The target is a bacterial DUF1232 domain-containing protein, possibly one domain of a longer chain, and the starting design is a 69-residue minibinder.

Target: MAAHIEVFKGWAETIRQDIDAFKAVLESAKADASSRRFAGGALSYLVSRMDLVPDWNEGIGVLDDVMVLRVCAQLTQGCDRGTLPTSVEVSLERMANEADKITAFVGGALYDRLRAYCARLVDQSVRGRTPAQLAEDATARKALYAEIDDEIKRTVPIVINDPVDAEVRLKAYLTHKLK

Starting design: NKTELTEEELRVMFRTYLEMQEPGGFTEADLKELIRISFAPDASDANIDRMAAQFLRSYEEWLRERGLQ

Folding the sequences together gives this model.
């Protein structure tokens, strides 16, 4: 029963490994522009995570972050990622496989809208930077990484007191925001 | 094929629905989708409409009881 939100909570445990995988893609000289931009979009989302779910409410706000990372990892499967370290490939493959749990949670129609939303992150400007700029500008990347580090340090442990309520709230925010 | 929401299913949606009632906020279409993906994935559109109507009637009573009309 209702293990979906506990599964998503568990994804936060690997967030630094997940972030490192996207950093490797973004910085890769051999990855194509599309994969680098999906990685930049995923990393940029972490410093703008108020978009889908308010962060402050019972800690569920970080759950959209881990969902977006999984969807973006899945999007890179359609790209020429070039040569990446084995640990990076393992992390990307794991996240892409984990995205199937999101489909089970929200259904196919809402998942398609989430995937389209994540694909559009490549065109978003976050804190004055686009994913295209991040792909080309090491100074921009260093600024983003410092901001991500600060966000992670401020992240509190996720506590889910009422899983059914938390799942309904998460579904409601996604339904509303992903029109 | 589910035709109505339980008391608990109604209750877990009230506060979220209230919180999302701003201009350009949570629409009736959003409510129907929420009901479907949360409680009634296989229900017909007619049953989803019925459950949405059920929810909205219960929600108005919930508001009245709390003086939030």

Nothing here is measured: the structures are computed, and each effect comes from comparing predicted interfaces.

The binder rests its first two helices and their connecting loop mainly against the target helix running from V164 to H176. Binder M20, F26, L34, I37 and F39 supply nonpolar contact, while E19, D30 and E33 form salt bridges with target R169, K179 and R113, respectively. Each step alters the baseline, the best design so far, and replacements always refer to binder positions.

Step 1 makes three replacements: E to Y at position 19, T to P at 27 and L to Y at 34. Binder E19 pairs with target R169, T27 grazes target K179, and L34 lies against target V168, K171 and A172. How does recognition change?

Prediction: Recognition suffers greatly. No reliable pose emerges, so new contacts cannot be read. Removing the charge at 19 may contribute, but the three effects cannot be separated. The starting design remains the baseline.

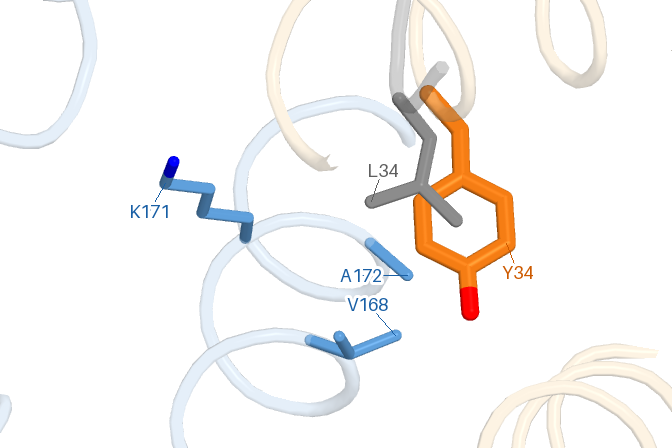
L to Y at position 34 near target V168, K171 and A172, with the old side chain gray, the new one orange and target residues blue. Only one of the repeated predictions is pictured each time, with dashes for its possible hydrogen bonds; the text counts only contacts that most of the models share.

Step 2 changes V to I at position 12 and E to I at 33. Binder V12 skims target V164, D165 and V168; E33 bridges to target R113 and touches T175. Is this a gain, a loss or neutral for binding?

Prediction: Neutral, so the baseline stays. Binder I12 packs against target V168, and I33 keeps the T175 contact without the salt bridge. That bridge may be dispensable, or the extra packing may offset its loss.

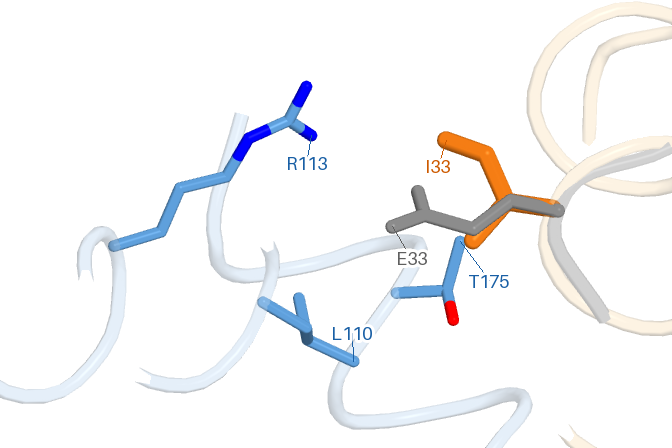
E to I at position 33, with target L110, R113 and T175.

Step 3 changes E to D at position 19, the partner of target R169, and S to I at 38, which brushes target V168 and K171. Might this variant bind more poorly?

Prediction: Yes, much poorer binding is expected. Binder D19 keeps the bridge and I38 packs against target V168 and K171, but D30 loses target T175, L34 loses V168, and I37 loses its backbone hydrogen bond to K171. The bulkier isoleucine may push the second helix out of place.

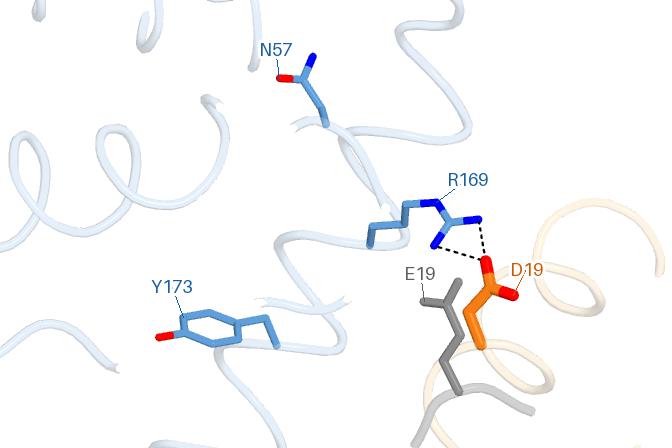
E to D at position 19, with target N57, R169 and Y173.

Step 4 changes V to W at position 12, lightly touching target V164, D165 and V168, and F to Q at 26, resting on target A172 and H176. What happens to recognition?

Prediction: It suffers badly, and no dependable pose is found. Tryptophan may be too large for its site, and polar glutamine may be a poor substitute for an aromatic ring.

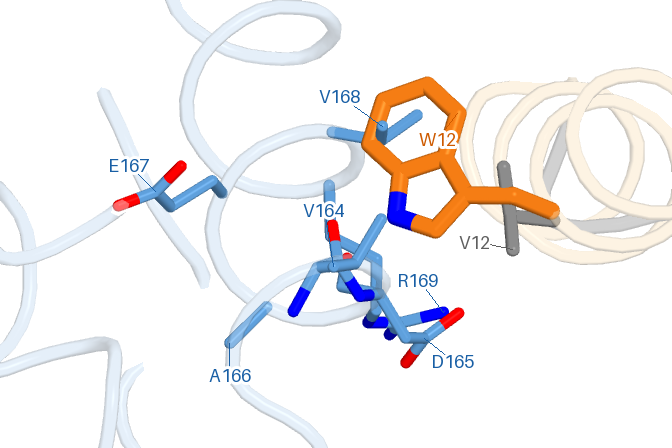
V to W at position 12, with the variant laid onto the earlier design's pose beside target V164 through R169.

Step 5 changes E to N at position 33, L to W at 34 and F to Y at 39. The old residues contact target R113 and T175; V168, K171 and A172; and V168, respectively. Gain, loss or neutral?

Prediction: Neutral, and the baseline is unchanged. Binder W34 keeps leucine's partners and adds a hydrogen bond to the backbone of target V168, against which binder Y39 and now V12 also pack. Binder N33 retains only target T175. Position 34 apparently has room for a large ring, and the R113 bridge again looks expendable.

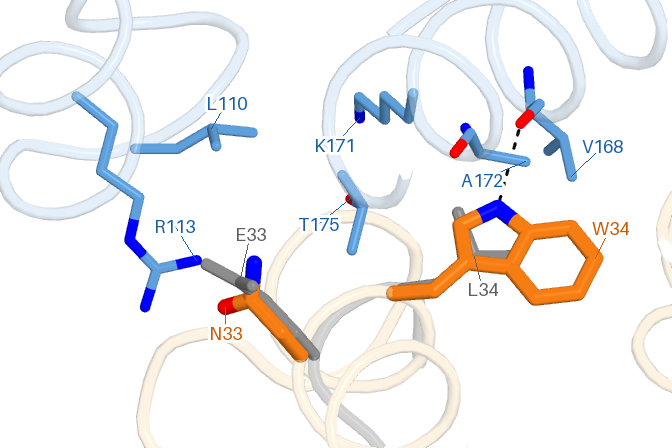
L to W at position 34 and E to N at 33, with target L110, R113, V168, K171, A172 and T175.

Step 6 changes V to K at position 12, E to W at 19 and D to Q at 30. Binder V12 makes only light contact, E19 pairs with target R169, and D30 touches target T175, hydrogen-bonds to H176 and pairs with K179. Should we expect poorer binding?

Prediction: Yes, binding should be poorer. Binder K12 gains a salt bridge to target D162 and packs against V164 and D165, W19 lies on target W56 and R169, and Q30 keeps only target T175. The new contacts seem not to repay the loss of both original bridges.

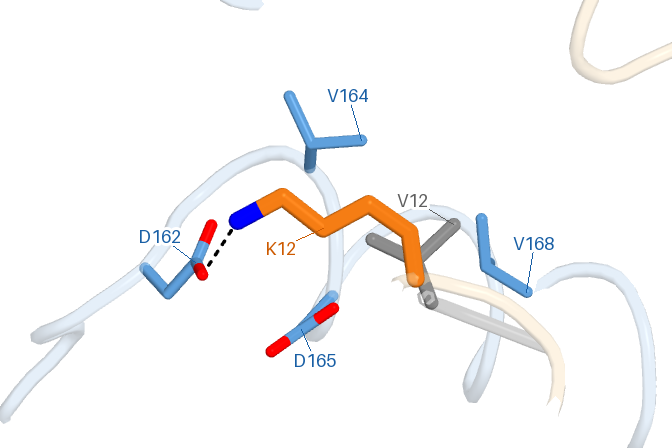
V to K at position 12, with target D162, V164, D165 and V168.

Step 7 changes M to F at position 13, G to H at 25 and L to Q at 34. Binder M13 grazes target V168, G25 skirts target H176 and K179, and L34 covers target V168, K171 and A172. How is recognition affected?

Prediction: It suffers severely, with no trustworthy pose. A polar amide at 34 may suit the nonpolar patch poorly, though either companion replacement could also be responsible.

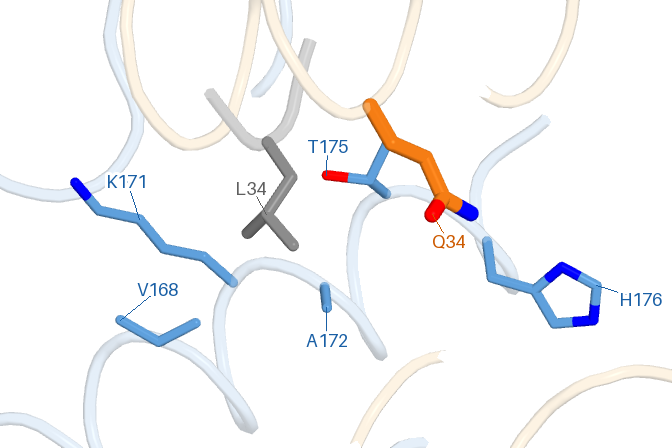
L to Q at position 34, with target V168, K171, A172, T175 and H176.

Step 8 changes M to S at position 13 and T to E at 27, which only brush target V168 and K179, respectively. Is the variant a gain, a loss or neutral?

Prediction: A large loss. Both light contacts persist, and binder T16 even gains packing against target V168, so the contacts do not explain the result. Methionine may help support the binder's own fold.

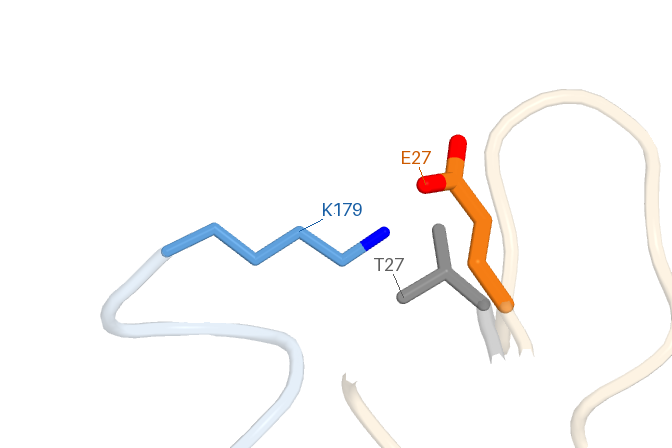
T to E at position 27, with target K179.

Step 9 changes E to D at position 33, L to I at 34 and I to V at 37. Binder E33 meets target R113 and T175, L34 covers target V168, K171 and A172, and I37 sits against target V106 and K171. Might binding weaken?

Prediction: Yes, sharply, and the complex has no reliable pose. Each replacement preserves chemical character, but shortening or rebranching side chains together may spoil the helix's fit.

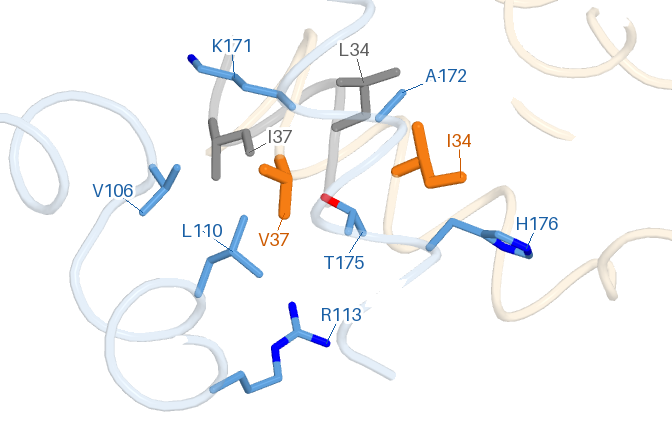
I to V at position 37 and L to I at 34, with target V106, L110, R113, K171, A172, T175 and H176.

Step 10 changes N to S at position 1, which has no lasting target contact, and T to I at 16, which touches target R169. What does this do to recognition?

Prediction: Recognition improves, and this variant becomes the baseline. Binder I16 packs against both target V168 and R169, and V12 also settles onto V168. Exchanging a hydroxyl for more hydrocarbon plausibly suits the valine and the arginine's nonpolar stem, although this replacement is not tested alone.

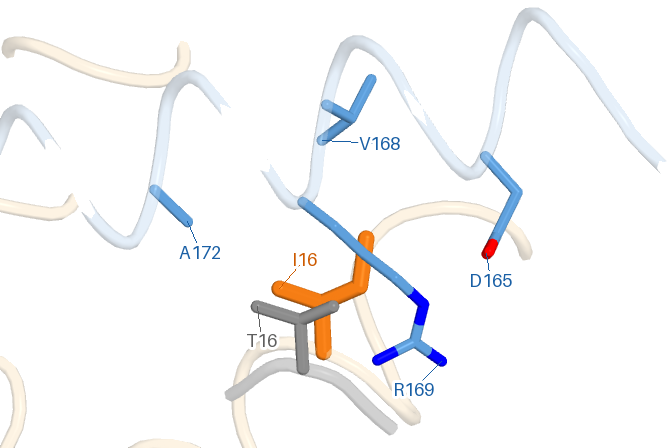
T to I at position 16, with target D165, V168, R169 and A172.

Step 11 changes T to S at position 3, R to P at 15 and E to Q at 22. Only binder R15 reaches the target, grazing R169. Gain, loss or neutral?

Prediction: Gain, and all three carry into the baseline. None of the new residues holds a target contact, but binder E19 adds a hydrogen bond to target Y173. Removing a positive charge near R169 may help, or proline, which usually disturbs helices, may shift this one favorably.

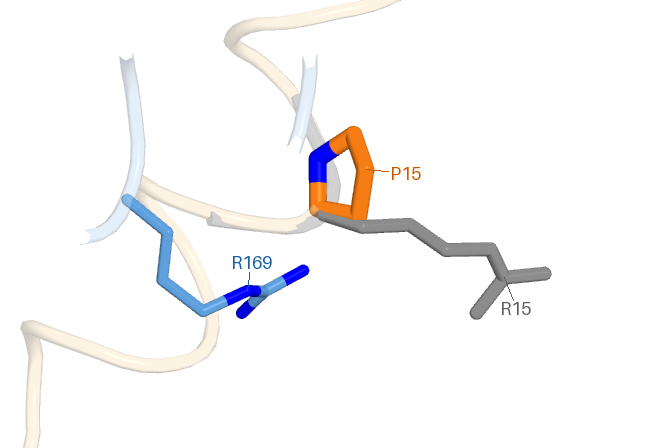
R to P at position 15, with target R169.

Step 12 changes E to F at position 19, now engaging target R169 and Y173, and E to H at 33, which meets target R113 and T175. Would poorer binding be expected?

Prediction: Yes, it should be poorer. Binder F19 touches target W56 instead, H33 packs against target L110 and T175, and M20 loses target Y173. Since variants lacking the R113 bridge hold up in steps 2 and 5, position 19 is the likelier cause.

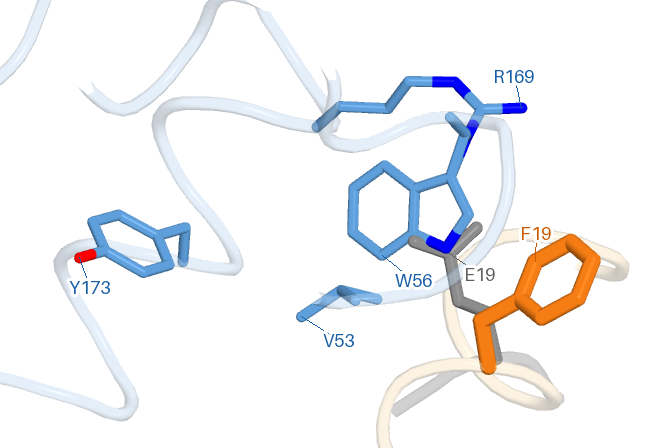
E to F at position 19, with target V53, W56, R169 and Y173.

Step 13 changes G to V at position 25, F to M at 26 and D to I at 30. Binder G25 skirts target H176 and K179, F26 covers target A172, T175 and H176, and D30 touches target T175 and pairs with K179. How does recognition respond?

Prediction: It suffers. Binder V25 packs against target H176, the loop gains backbone hydrogen bonds to H176 and K179, and I30 touches target T175 and K179. However, binder M26 has no lasting contact, and both the K179 bridge and the bond from E19 to target Y173 disappear. These losses probably outweigh the additions.

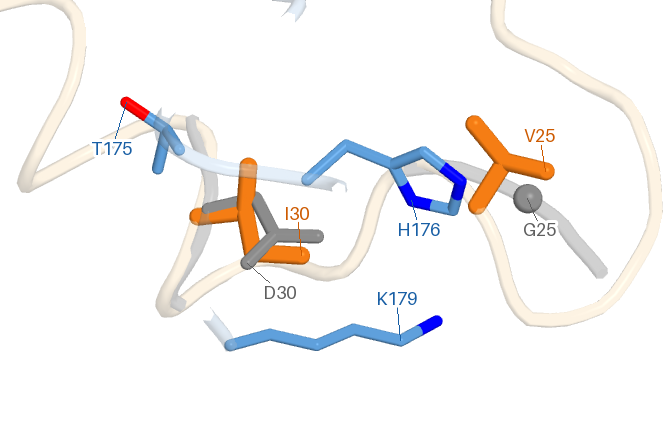
D to I at position 30 and G to V at 25, with target T175, H176 and K179.

Step 14 changes E to R at position 33, L to F at 34 and I to V at 37. The old residues contact target R113 and T175; V168, K171 and A172; and V106 and K171, respectively. Which label fits: gain, loss or neutral?

Prediction: A large loss, without a credible pose. Binder R33 may repel target R113, and V37 may fall short of its partners. Bulk at 34 is a less convincing explanation, since tryptophan fits there in step 5.

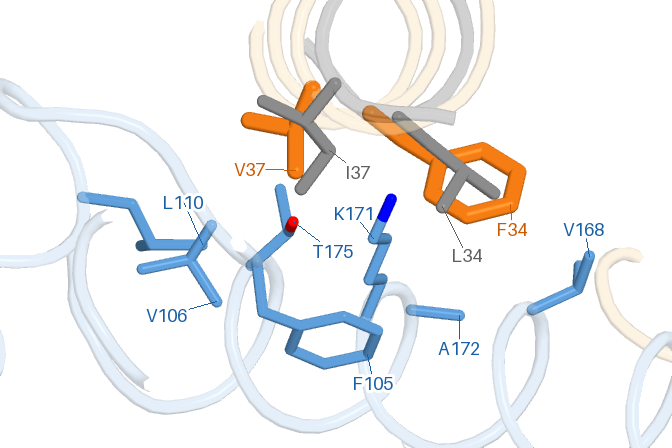
I to V at position 37 and L to F at 34, with target F105, V106, L110, V168, K171, A172 and T175.

Step 15 changes S to T at position 3, F to Y at 14 and I to T at 16. Of these, only binder I16 holds target contacts, with V168 and R169. Might the variant bind more poorly?

Prediction: Yes, weaker binding is expected. Binder T16 keeps target R169 but loses V168, while V12 gains target D165 and D30 hydrogen-bonds to target H176. This mirrors step 10 and strengthens the case for isoleucine without isolating it.

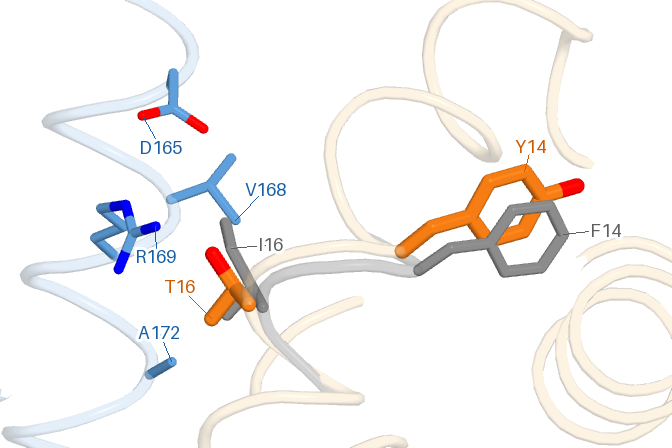
I to T at position 16 and F to Y at 14, with target D165, V168, R169 and A172.

Step 16 changes D to E at position 30, which touches target T175 and pairs with K179, and F to L at 39, which rests on target V168. What is the effect on recognition?

Prediction: Recognition suffers. Binder E30 packs against target T175 and H176 and hydrogen-bonds to H176 but gives up the bridge, while L39 loses steady contact. Side-chain reach may matter at both positions.

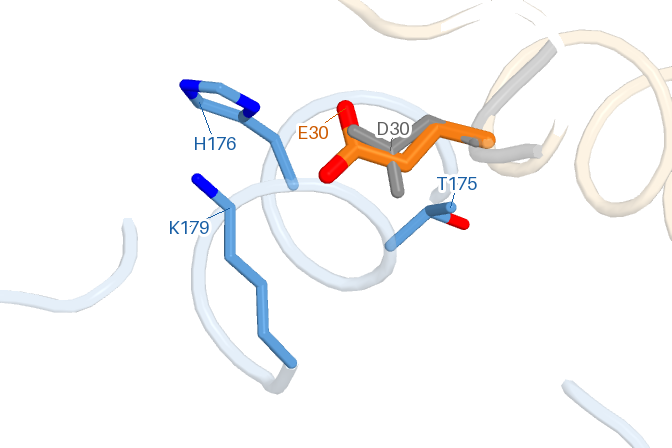
D to E at position 30, with target T175, H176 and K179.

Step 17 changes F to W at position 26, covering target A172, T175 and H176, and S to G at 38, brushing target V168 and K171. Is that a gain, a loss or neutral?

Prediction: A large loss. Binder W26 keeps only target A172, G38 just grazes target K171, D30 loses target T175, and L34 loses target V168. The larger ring may fit badly, and glycine may loosen the helix.

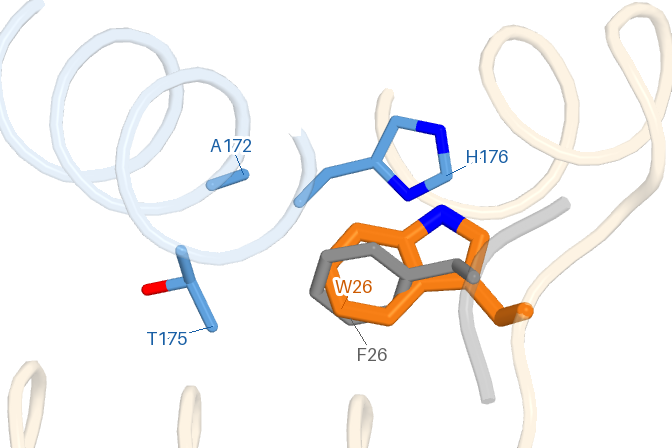
F to W at position 26, with target A172, T175 and H176.

Step 18 changes P to I at position 23, E to A at 60 and R to N at 66. None of the old residues has a lasting target contact. Might binding be poorer?

Prediction: No; it should be better, and the variant becomes the baseline. Binder I23 packs against target Y173, while A60 and N66, in the third helix, make no steady target contact. Nonpolar contact with the tyrosine ring is a plausible reason, though effects on the binder's fold remain possible.

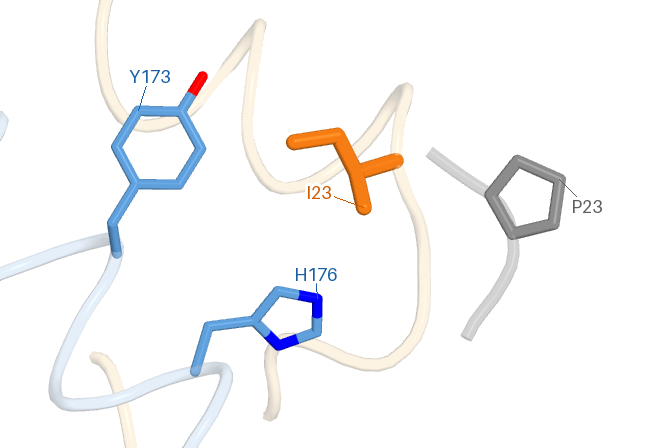
P to I at position 23, with the old binder laid onto the new pose beside target Y173 and H176.

The best design overall combines the replacements of steps 10, 11 and 18. It is predicted to bind far better than the start, with a confidently modelled interface.

Final design: SKSELTEEELRVMFPIYLEMQQIGGFTEADLKELIRISFAPDASDANIDRMAAQFLRSYAEWLRENGLQ

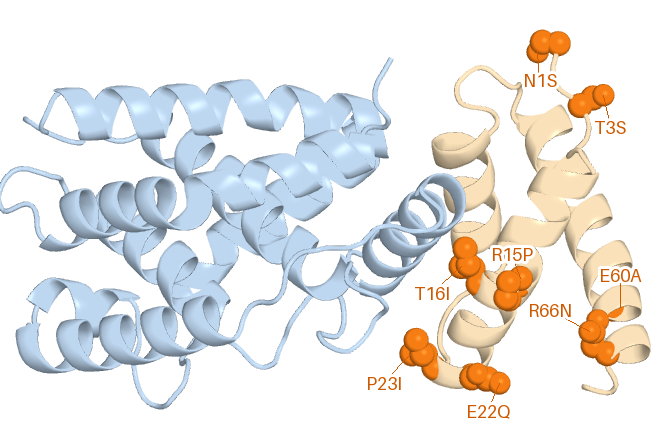
The final complex, with the target pale blue, the binder pale orange and side chains that differ from the start as orange spheres.

The predictions favor broad nonpolar coverage of the target helix from V168 to H176, though no replacement is tested alone. On the binder's first helix, that means a modest aliphatic residue at 12, methionine at 20, and isoleucine at 16 and 23, reaching target V168 and Y173. The loop does best with phenylalanine at 26 and glycines at 24 and 25, whose backbones hydrogen-bond to target H176 and K179. The second helix is best served by leucine or tryptophan at 34, isoleucine at 37, serine at 38 and an aromatic ring at 39.

Among charges, the predictions favor binder E19 facing target R169 and Y173, and D30 facing target K179, while position 33 tolerates some uncharged residues. They argue against rings at 19, replacing F26 or M13, shortening I37, and trading an established contact for a new one elsewhere, even when the replacement looks conservative.